Client: How does a binder grip a surface made largely of loops, where prolines lie among charged side chains? My target is an ABC-type transport auxiliary lipoprotein component domain-containing protein from Rhodospirillales.

Target: MISLDRRAMIALTTAGAALAACSSPNPRLYTLAPAPGVVQGRGPHVVLLHQVAIARYLERPEIVRSSEHYRLDVMANDTWGEPLSAMIGRVLAENLSQRLPGTTFVTSDSAISAKENAAVGVNILRMDLDATRTLILAAQASVTFIEPERPGLMRSLRTTVPVPSGRIAEEVRAMSIALGRLADEIAVMLHEPPRPPPPRPAHRARHRH

Starting minibinder: GEAEYQRRINEALARYVESNSPEDYDAVLDVFEAGKAEATPRQAERRMRELYRRLRGHLLRRRAAA

Modelled complex:
Amino acid sequence: MISLDRRAMIALTTAGAALAACSSPNPRLYTLAPAPGVVQGRGPHVVLLHQVAIARYLERPEIVRSSEHYRLDVMANDTWGEPLSAMIGRVLAENLSQRLPGTTFVTSDSAISAKENAAVGVNILRMDLDATRTLILAAQASVTFIEPERPGLMRSLRTTVPVPSGRIAEEVRAMSIALGRLADEIAVMLHEPPRPPPPRPAHRARHRH
Amino acid sequence: GEAEYQRRINEALARYVESNSPEDYDAVLDVFEAGKAEATPRQAERRMRELYRRLRGHLLRRRAAA
Repeated sequence: MISLDRRAMIALTTAGAALAACSSPNPRLYTLAPAPGVVQGRGPHVVLLHQVAIARYLERPEIVRSSEHYRLDVMANDTWGEPLSAMIGRVLAENLSQRLPGTTFVTSDSAISAKENAAVGVNILRMDLDATRTLILAAQASVTFIEPERPGLMRSLRTTVPVPSGRIAEEVRAMSIALGRLADEIAVMLHEPPRPPPPRPAHRARHRH
Repeated sequence: GEAEYQRRINEALARYVESNSPEDYDAVLDVFEAGKAEATPRQAERRMRELYRRLRGHLLRRRAAA
């Protein structure tokens, strides 16, 4: 039988454990930010950006820090401020508008019904740290040209950003940088018209009269 | 339709909330993804945001109870 002092110690220990469990801090909220790049050439007039698809392991409120060693490092205390696929879509639309200022980008949640000249699809296949604390962004991007209709493009895109600290805030910054680089590549895909190349580098031939 | 999706997602979420198992989490995502085929883009966006709020709400309640 426990003495009164031991009963009090057990009760205090039990109560202390319960209080610690109930006092767990609220998760931090994170957002992605646009990353400006070089303004590029003219793209289509109106481009629809489809809802971004993300890999299944990323479809959660928690930030996934790493997927190395056959284990997901899911951060219980660090969450996205909105659905990750929606956040990526918003940031990509903003990044693309900055790179192609003559192009109007519309998203799937737009109230504006515009006839798009092209459509962009994005699949995020990986977005987390590797074993060397380097952010890996692996994605597939597709462009469908609607008006005028012409053959589309599809590319697999991969970029890396070092995160030597391994801290979530630095990883989120790296994700934002990587999404800027993804937007650079998508912008290139959008403004490469399917025109035959000039017969050769035409020194003054096109300006003669 | 919308009523069928709401029934299925509510059932899947209820199982996940009770079990906290990865299998039931995957079942929630399966219902959500299957519903996309019949949804307009705006419906799919609203469903995604609602699902996210419910999953995050569950995470917060789970942490408060731990």

Consultant: It has to cover the nonpolar rings while giving nearby polar groups partners. All structures and binding outcomes here are computed predictions, not experimental measurements.

Client: The first round is L55Y, in the binder's third helix, where leucine rests on target P61. How does it fare?

Consultant: The calculation strongly disfavors it and finds no reliable pose. Tyrosine may be too bulky for that spot.

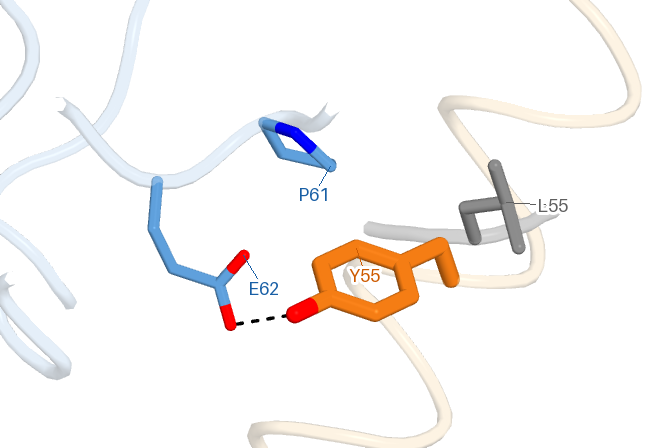
L55Y near target P61 and E62, with the old side chain gray, the new one orange and target residues blue. The close-ups each come from a single predicted structure, whose polar contacts are dashed; the text counts only contacts that most of the models share.

Client: What about M48E+Y52H, in the same helix? The methionine touches target P83 and A86; the tyrosine lies against P61, E82 and P83 and hydrogen-bonds to the W80 backbone.

Consultant: The pair ranks better and becomes the best design so far. Binder E48 hydrogen-bonds to target Q51 and S85 while still touching P83. Binder H52 keeps tyrosine's contacts and also packs against W80, though binder R42 loses its bond to the backbone of target S110. The new polar partners may help, but neither mutation can be credited alone.

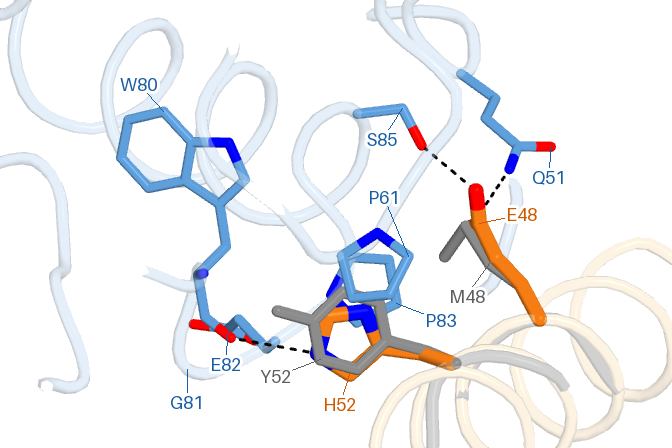
M48E+Y52H with target Q51, P61, W80, P83 and S85, the old binder overlaid on the new pose.

Client: Next is R56F. This third-helix arginine lies against target L29, P61 and T79, and hydrogen-bonds to T79.

Consultant: It ranks far worse, with no dependable pose. A rigid ring perhaps cannot follow the path of a flexible chain.

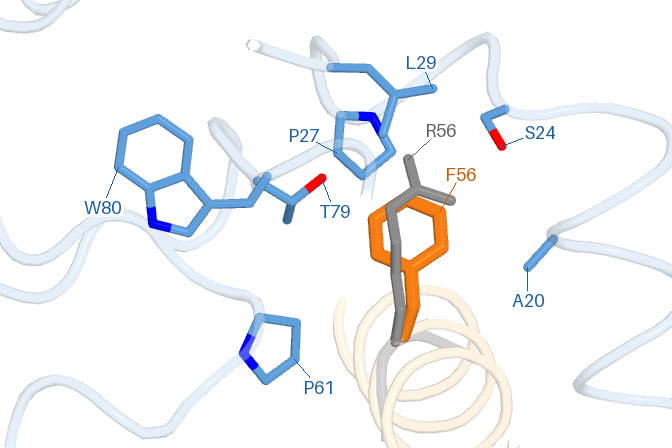
R56F overlaid on the earlier pose, near target L29, P61 and T79.

Client: And Y25Q+R63Q? Binder Y25, in the second helix, bonds to the target's E59 backbone and touches R60. Binder R63, in the third, bonds to target N77.

Consultant: That is a much poorer predicted binder, and it docks differently. Q25 bonds to the target's L125 backbone, and Q63 to the backbone of V52 and I54. The old residues may have helped fix the orientation.

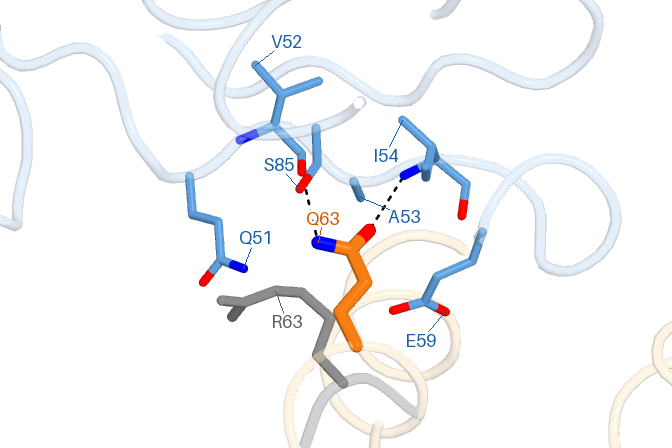
R63Q with target V52, A53, I54 and E59, the old binder overlaid on the new pose.

Client: How about R56Q+R62F? Binder R56 sits on target L29, P61 and T79, while binder R62 only grazes target E62.

Consultant: The pair is predicted to be strongly deleterious, leaving the placement uncertain. Glutamine may be too short and polar here, but phenylalanine could also be responsible.

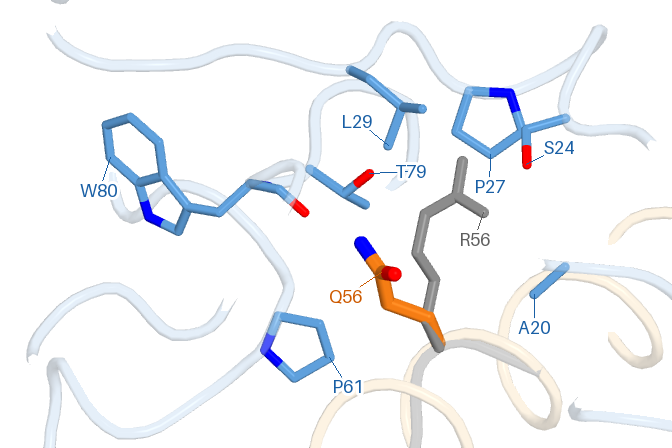
R56Q overlaid on the earlier pose, near target L29, P61 and T79.

Client: What does E18A do, at a first-helix position with no lasting target contact?

Consultant: It is predicted to be neutral and is not kept. Alanine makes no steady contact either, which probably explains why.

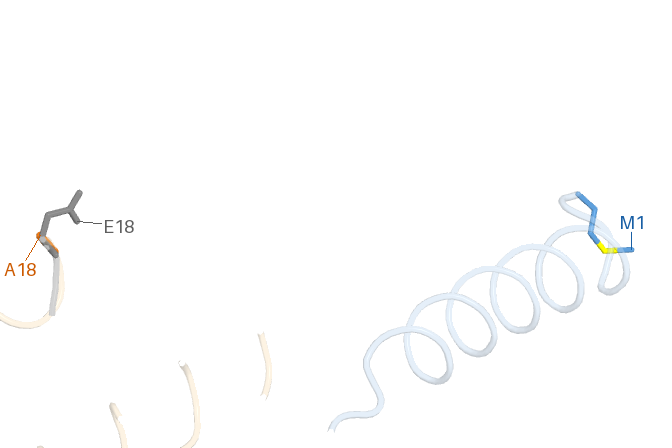
E18A with target M1.

Client: Then D30E+L59F? The second-helix aspartate forms a salt bridge with target R56, and the third-helix leucine leans on target E62.

Consultant: These rank far worse, and no convincing complex emerges. Both side chains grow, so either might crowd a close fit.

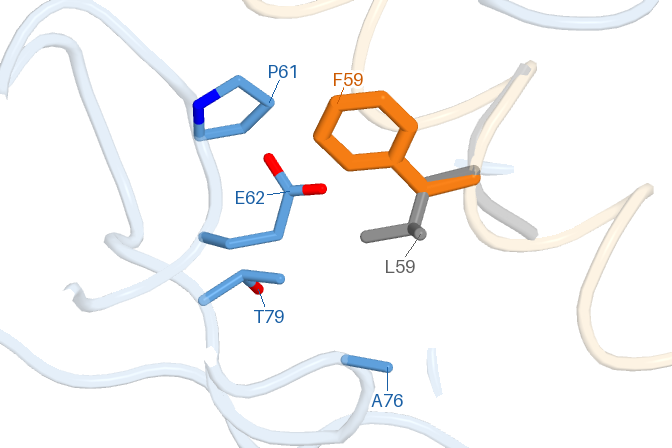
L59F overlaid on the earlier pose, near target P61, E62, A76 and T79.

Client: Consider D26W, in the second helix. That aspartate holds target R56 through a salt bridge and a backbone hydrogen bond.

Consultant: It ranks about the same and is not adopted. The pose changes, however, with tryptophan lying on target G121 to N123 and Q140 to S142. A similar rank therefore doesn't show that the original site tolerates it.

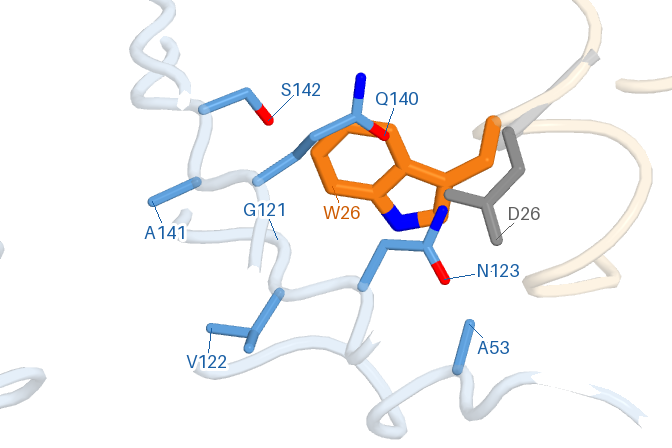
D26W with target G121 to N123 and Q140 to S142, the old binder overlaid on the new pose.

Client: And A14Y+R15V, in the first helix, where neither residue steadily touches the target?

Consultant: The calculation heavily disfavors them and cannot place the binder confidently. Contacts don't explain this; the binder's own fold might be disturbed.

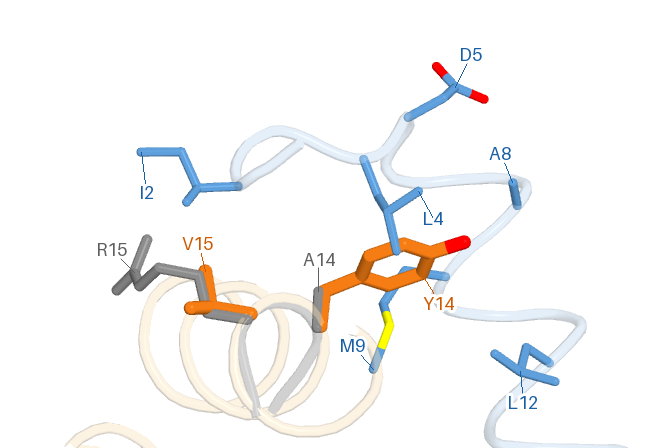
A14Y+R15V overlaid on the earlier pose, near target L4, D5, A8 and M9.

Client: What happens with L55I, at the leucine on target P61?

Consultant: It is a far poorer predicted binder, lacking a reliable pose. Isoleucine matches leucine's size but branches nearer the backbone. Taken with tyrosine, this suggests that shape matters here.

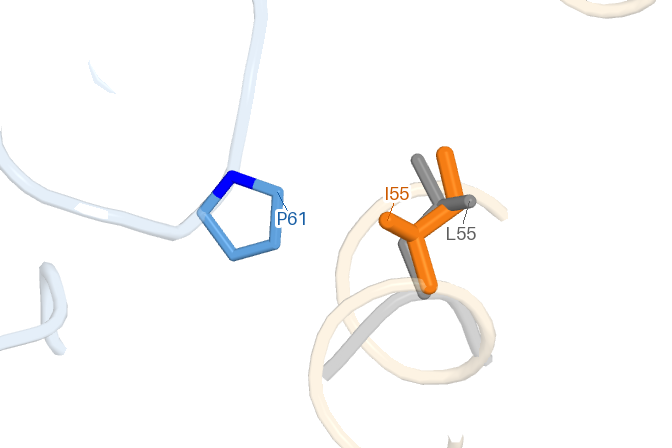
L55I overlaid on the earlier pose, beside target P61.

Client: How does K36S+R54H compare? The second-helix lysine brushes target Q51, and the third-helix arginine has no regular target partner.

Consultant: It ranks much worse, with no settled pose. Such sparse contacts offer no clear explanation.

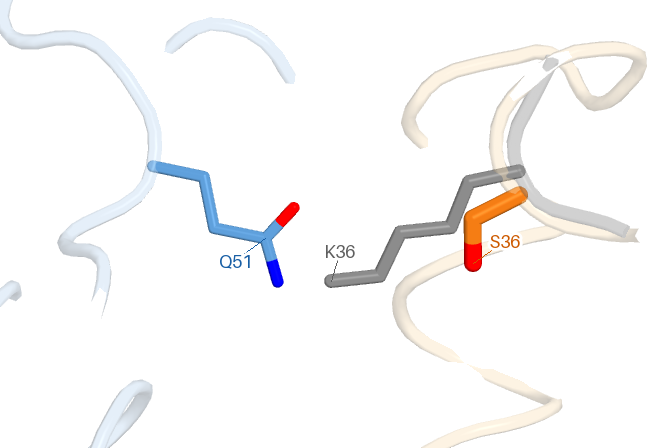
K36S overlaid on the earlier pose, beside target Q51.

Client: What about R63M, replacing the arginine bonded to target N77?

Consultant: It is predicted to be strongly deleterious, and the pose becomes uncertain. Methionine cannot donate that hydrogen bond. Since the variant with glutamine also fares badly, arginine's reach and polar tip may both matter.

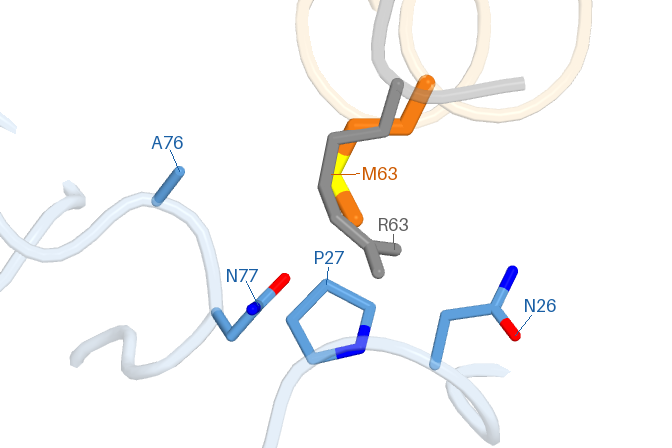
R63M overlaid on the earlier pose, near target N26, P27, A76 and N77.

Client: And R56M, at the arginine that covers target L29 and P61 and bonds to T79?

Consultant: It is favored by the calculation and joins the best design so far. Methionine packs against target P61 and T79 without the hydrogen bond or the L29 contact. A flexible, nonpolar chain seems to suit this spot, which would fit the results with rigid phenylalanine and polar glutamine.

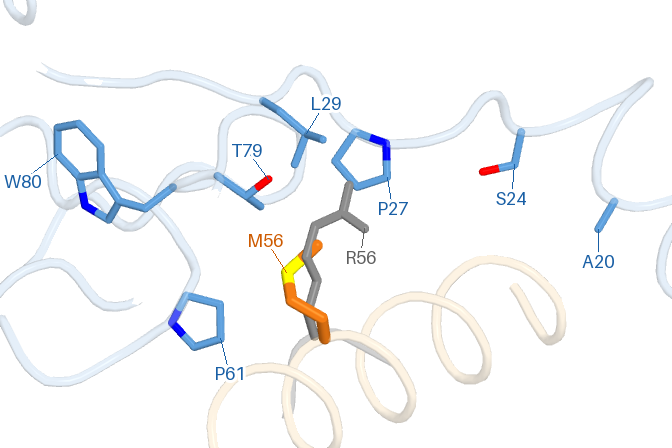
R56M with target L29, P61 and T79.

Client: Next comes N10D+H52W. The first-helix asparagine has no steady target contact. The histidine touches target P61, W80, E82 and P83 and bonds to the W80 backbone.

Consultant: This ranks worse. D10 stays out of contact, and W52 packs on target P61 and G81 to P83 but loses W80, while binder R42 leaves target D109. Tyrosine and histidine both make the W80 bond, so its loss is a plausible cause, though N10D may contribute.

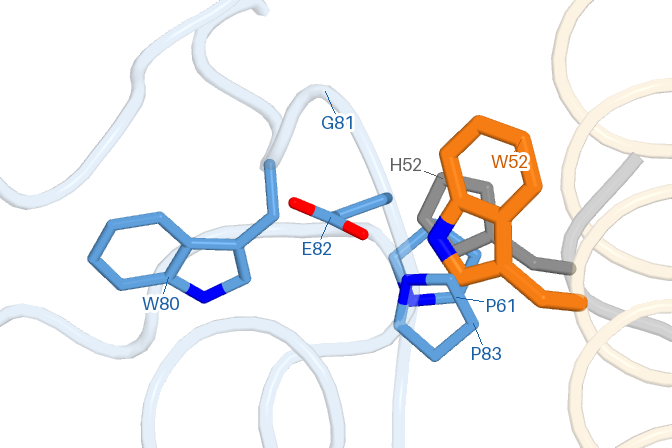
H52W with target P61 and W80 to P83.

Client: What of E45T+R47Y, in the third helix? The glutamate presses on target D109, which is also negative, and the arginine has no lasting target contact.

Consultant: Together they are predicted to be beneficial, and both are kept. Binder T45 hydrogen-bonds to target D109, Y47 finds no steady partner, and binder E33 gains a salt bridge to target R56. Relief of charge repulsion is a likely reason, although E45T is not tested alone.

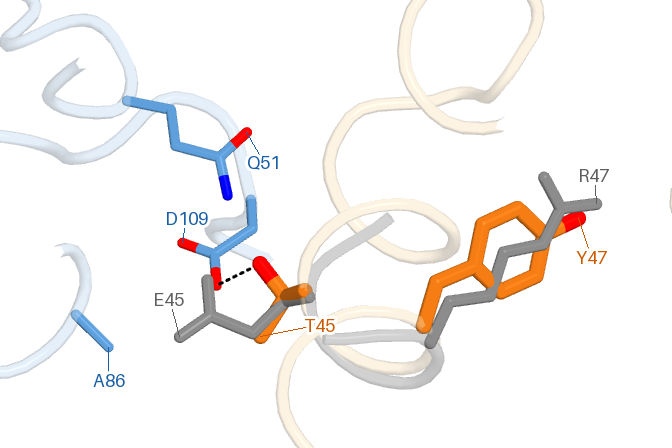
E45T+R47Y with target Q51, A86 and D109.

Client: And R49Y? That third-helix arginine now only skims target P83.

Consultant: It gives a better predicted binder and is retained. Tyrosine lies against target E82, P83 and A86 and hydrogen-bonds to E82. Its ring probably covers nonpolar surface while its hydroxyl satisfies the acid.

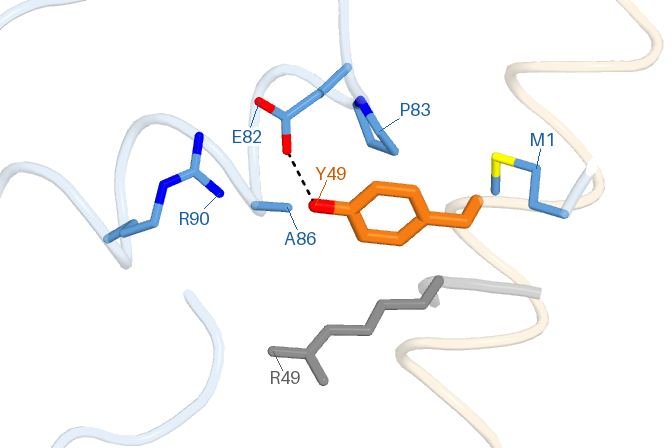
R49Y with target E82, P83 and A86.

Client: Which design is best overall?

Consultant: The one carrying E45T+R47Y+M48E+R49Y+Y52H+R56M. It ranks far better than the start, with a confidently predicted interface.

Final sequence: GEAEYQRRINEALARYVESNSPEDYDAVLDVFEAGKAEATPRQATRYEYELHRRLMGHLLRRRAAA

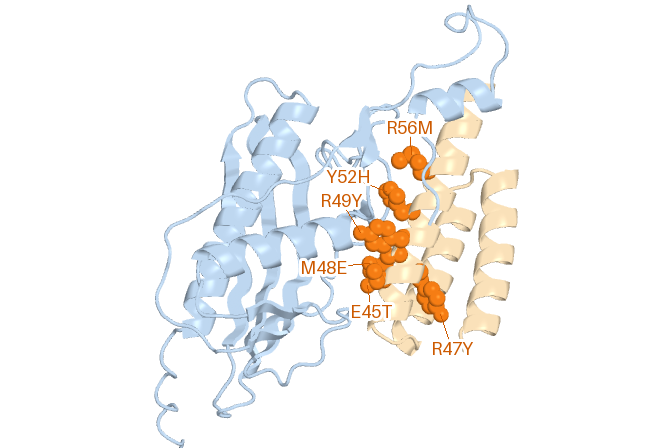
The final complex, with the target pale blue, the binder pale orange and mutated side chains as orange spheres.

Client: So what does this target want from a binder?

Consultant: The predictions favor close packing around its prolines, bordered by polar partners. On the binder's third helix, that means leucine at 55 and methionine at 56 against target P61, histidine at 52 reaching the W80 backbone, and tyrosine at 49 over E82 and P83. Around these, they favor threonine at 45 beside target D109, glutamate at 48 by S85, and arginine at 63 for N77 and nearby backbone. On the second helix, binder Y25 meets target E59 and R60, while binder D30 and E33 pair with target R56.

They argue against tyrosine or isoleucine at binder position 55, phenylalanine at 56 and methionine at 63. Less certainly, since those mutations come in pairs, they discourage tryptophan at 52, larger residues at 30 or 59, and an acid facing target D109.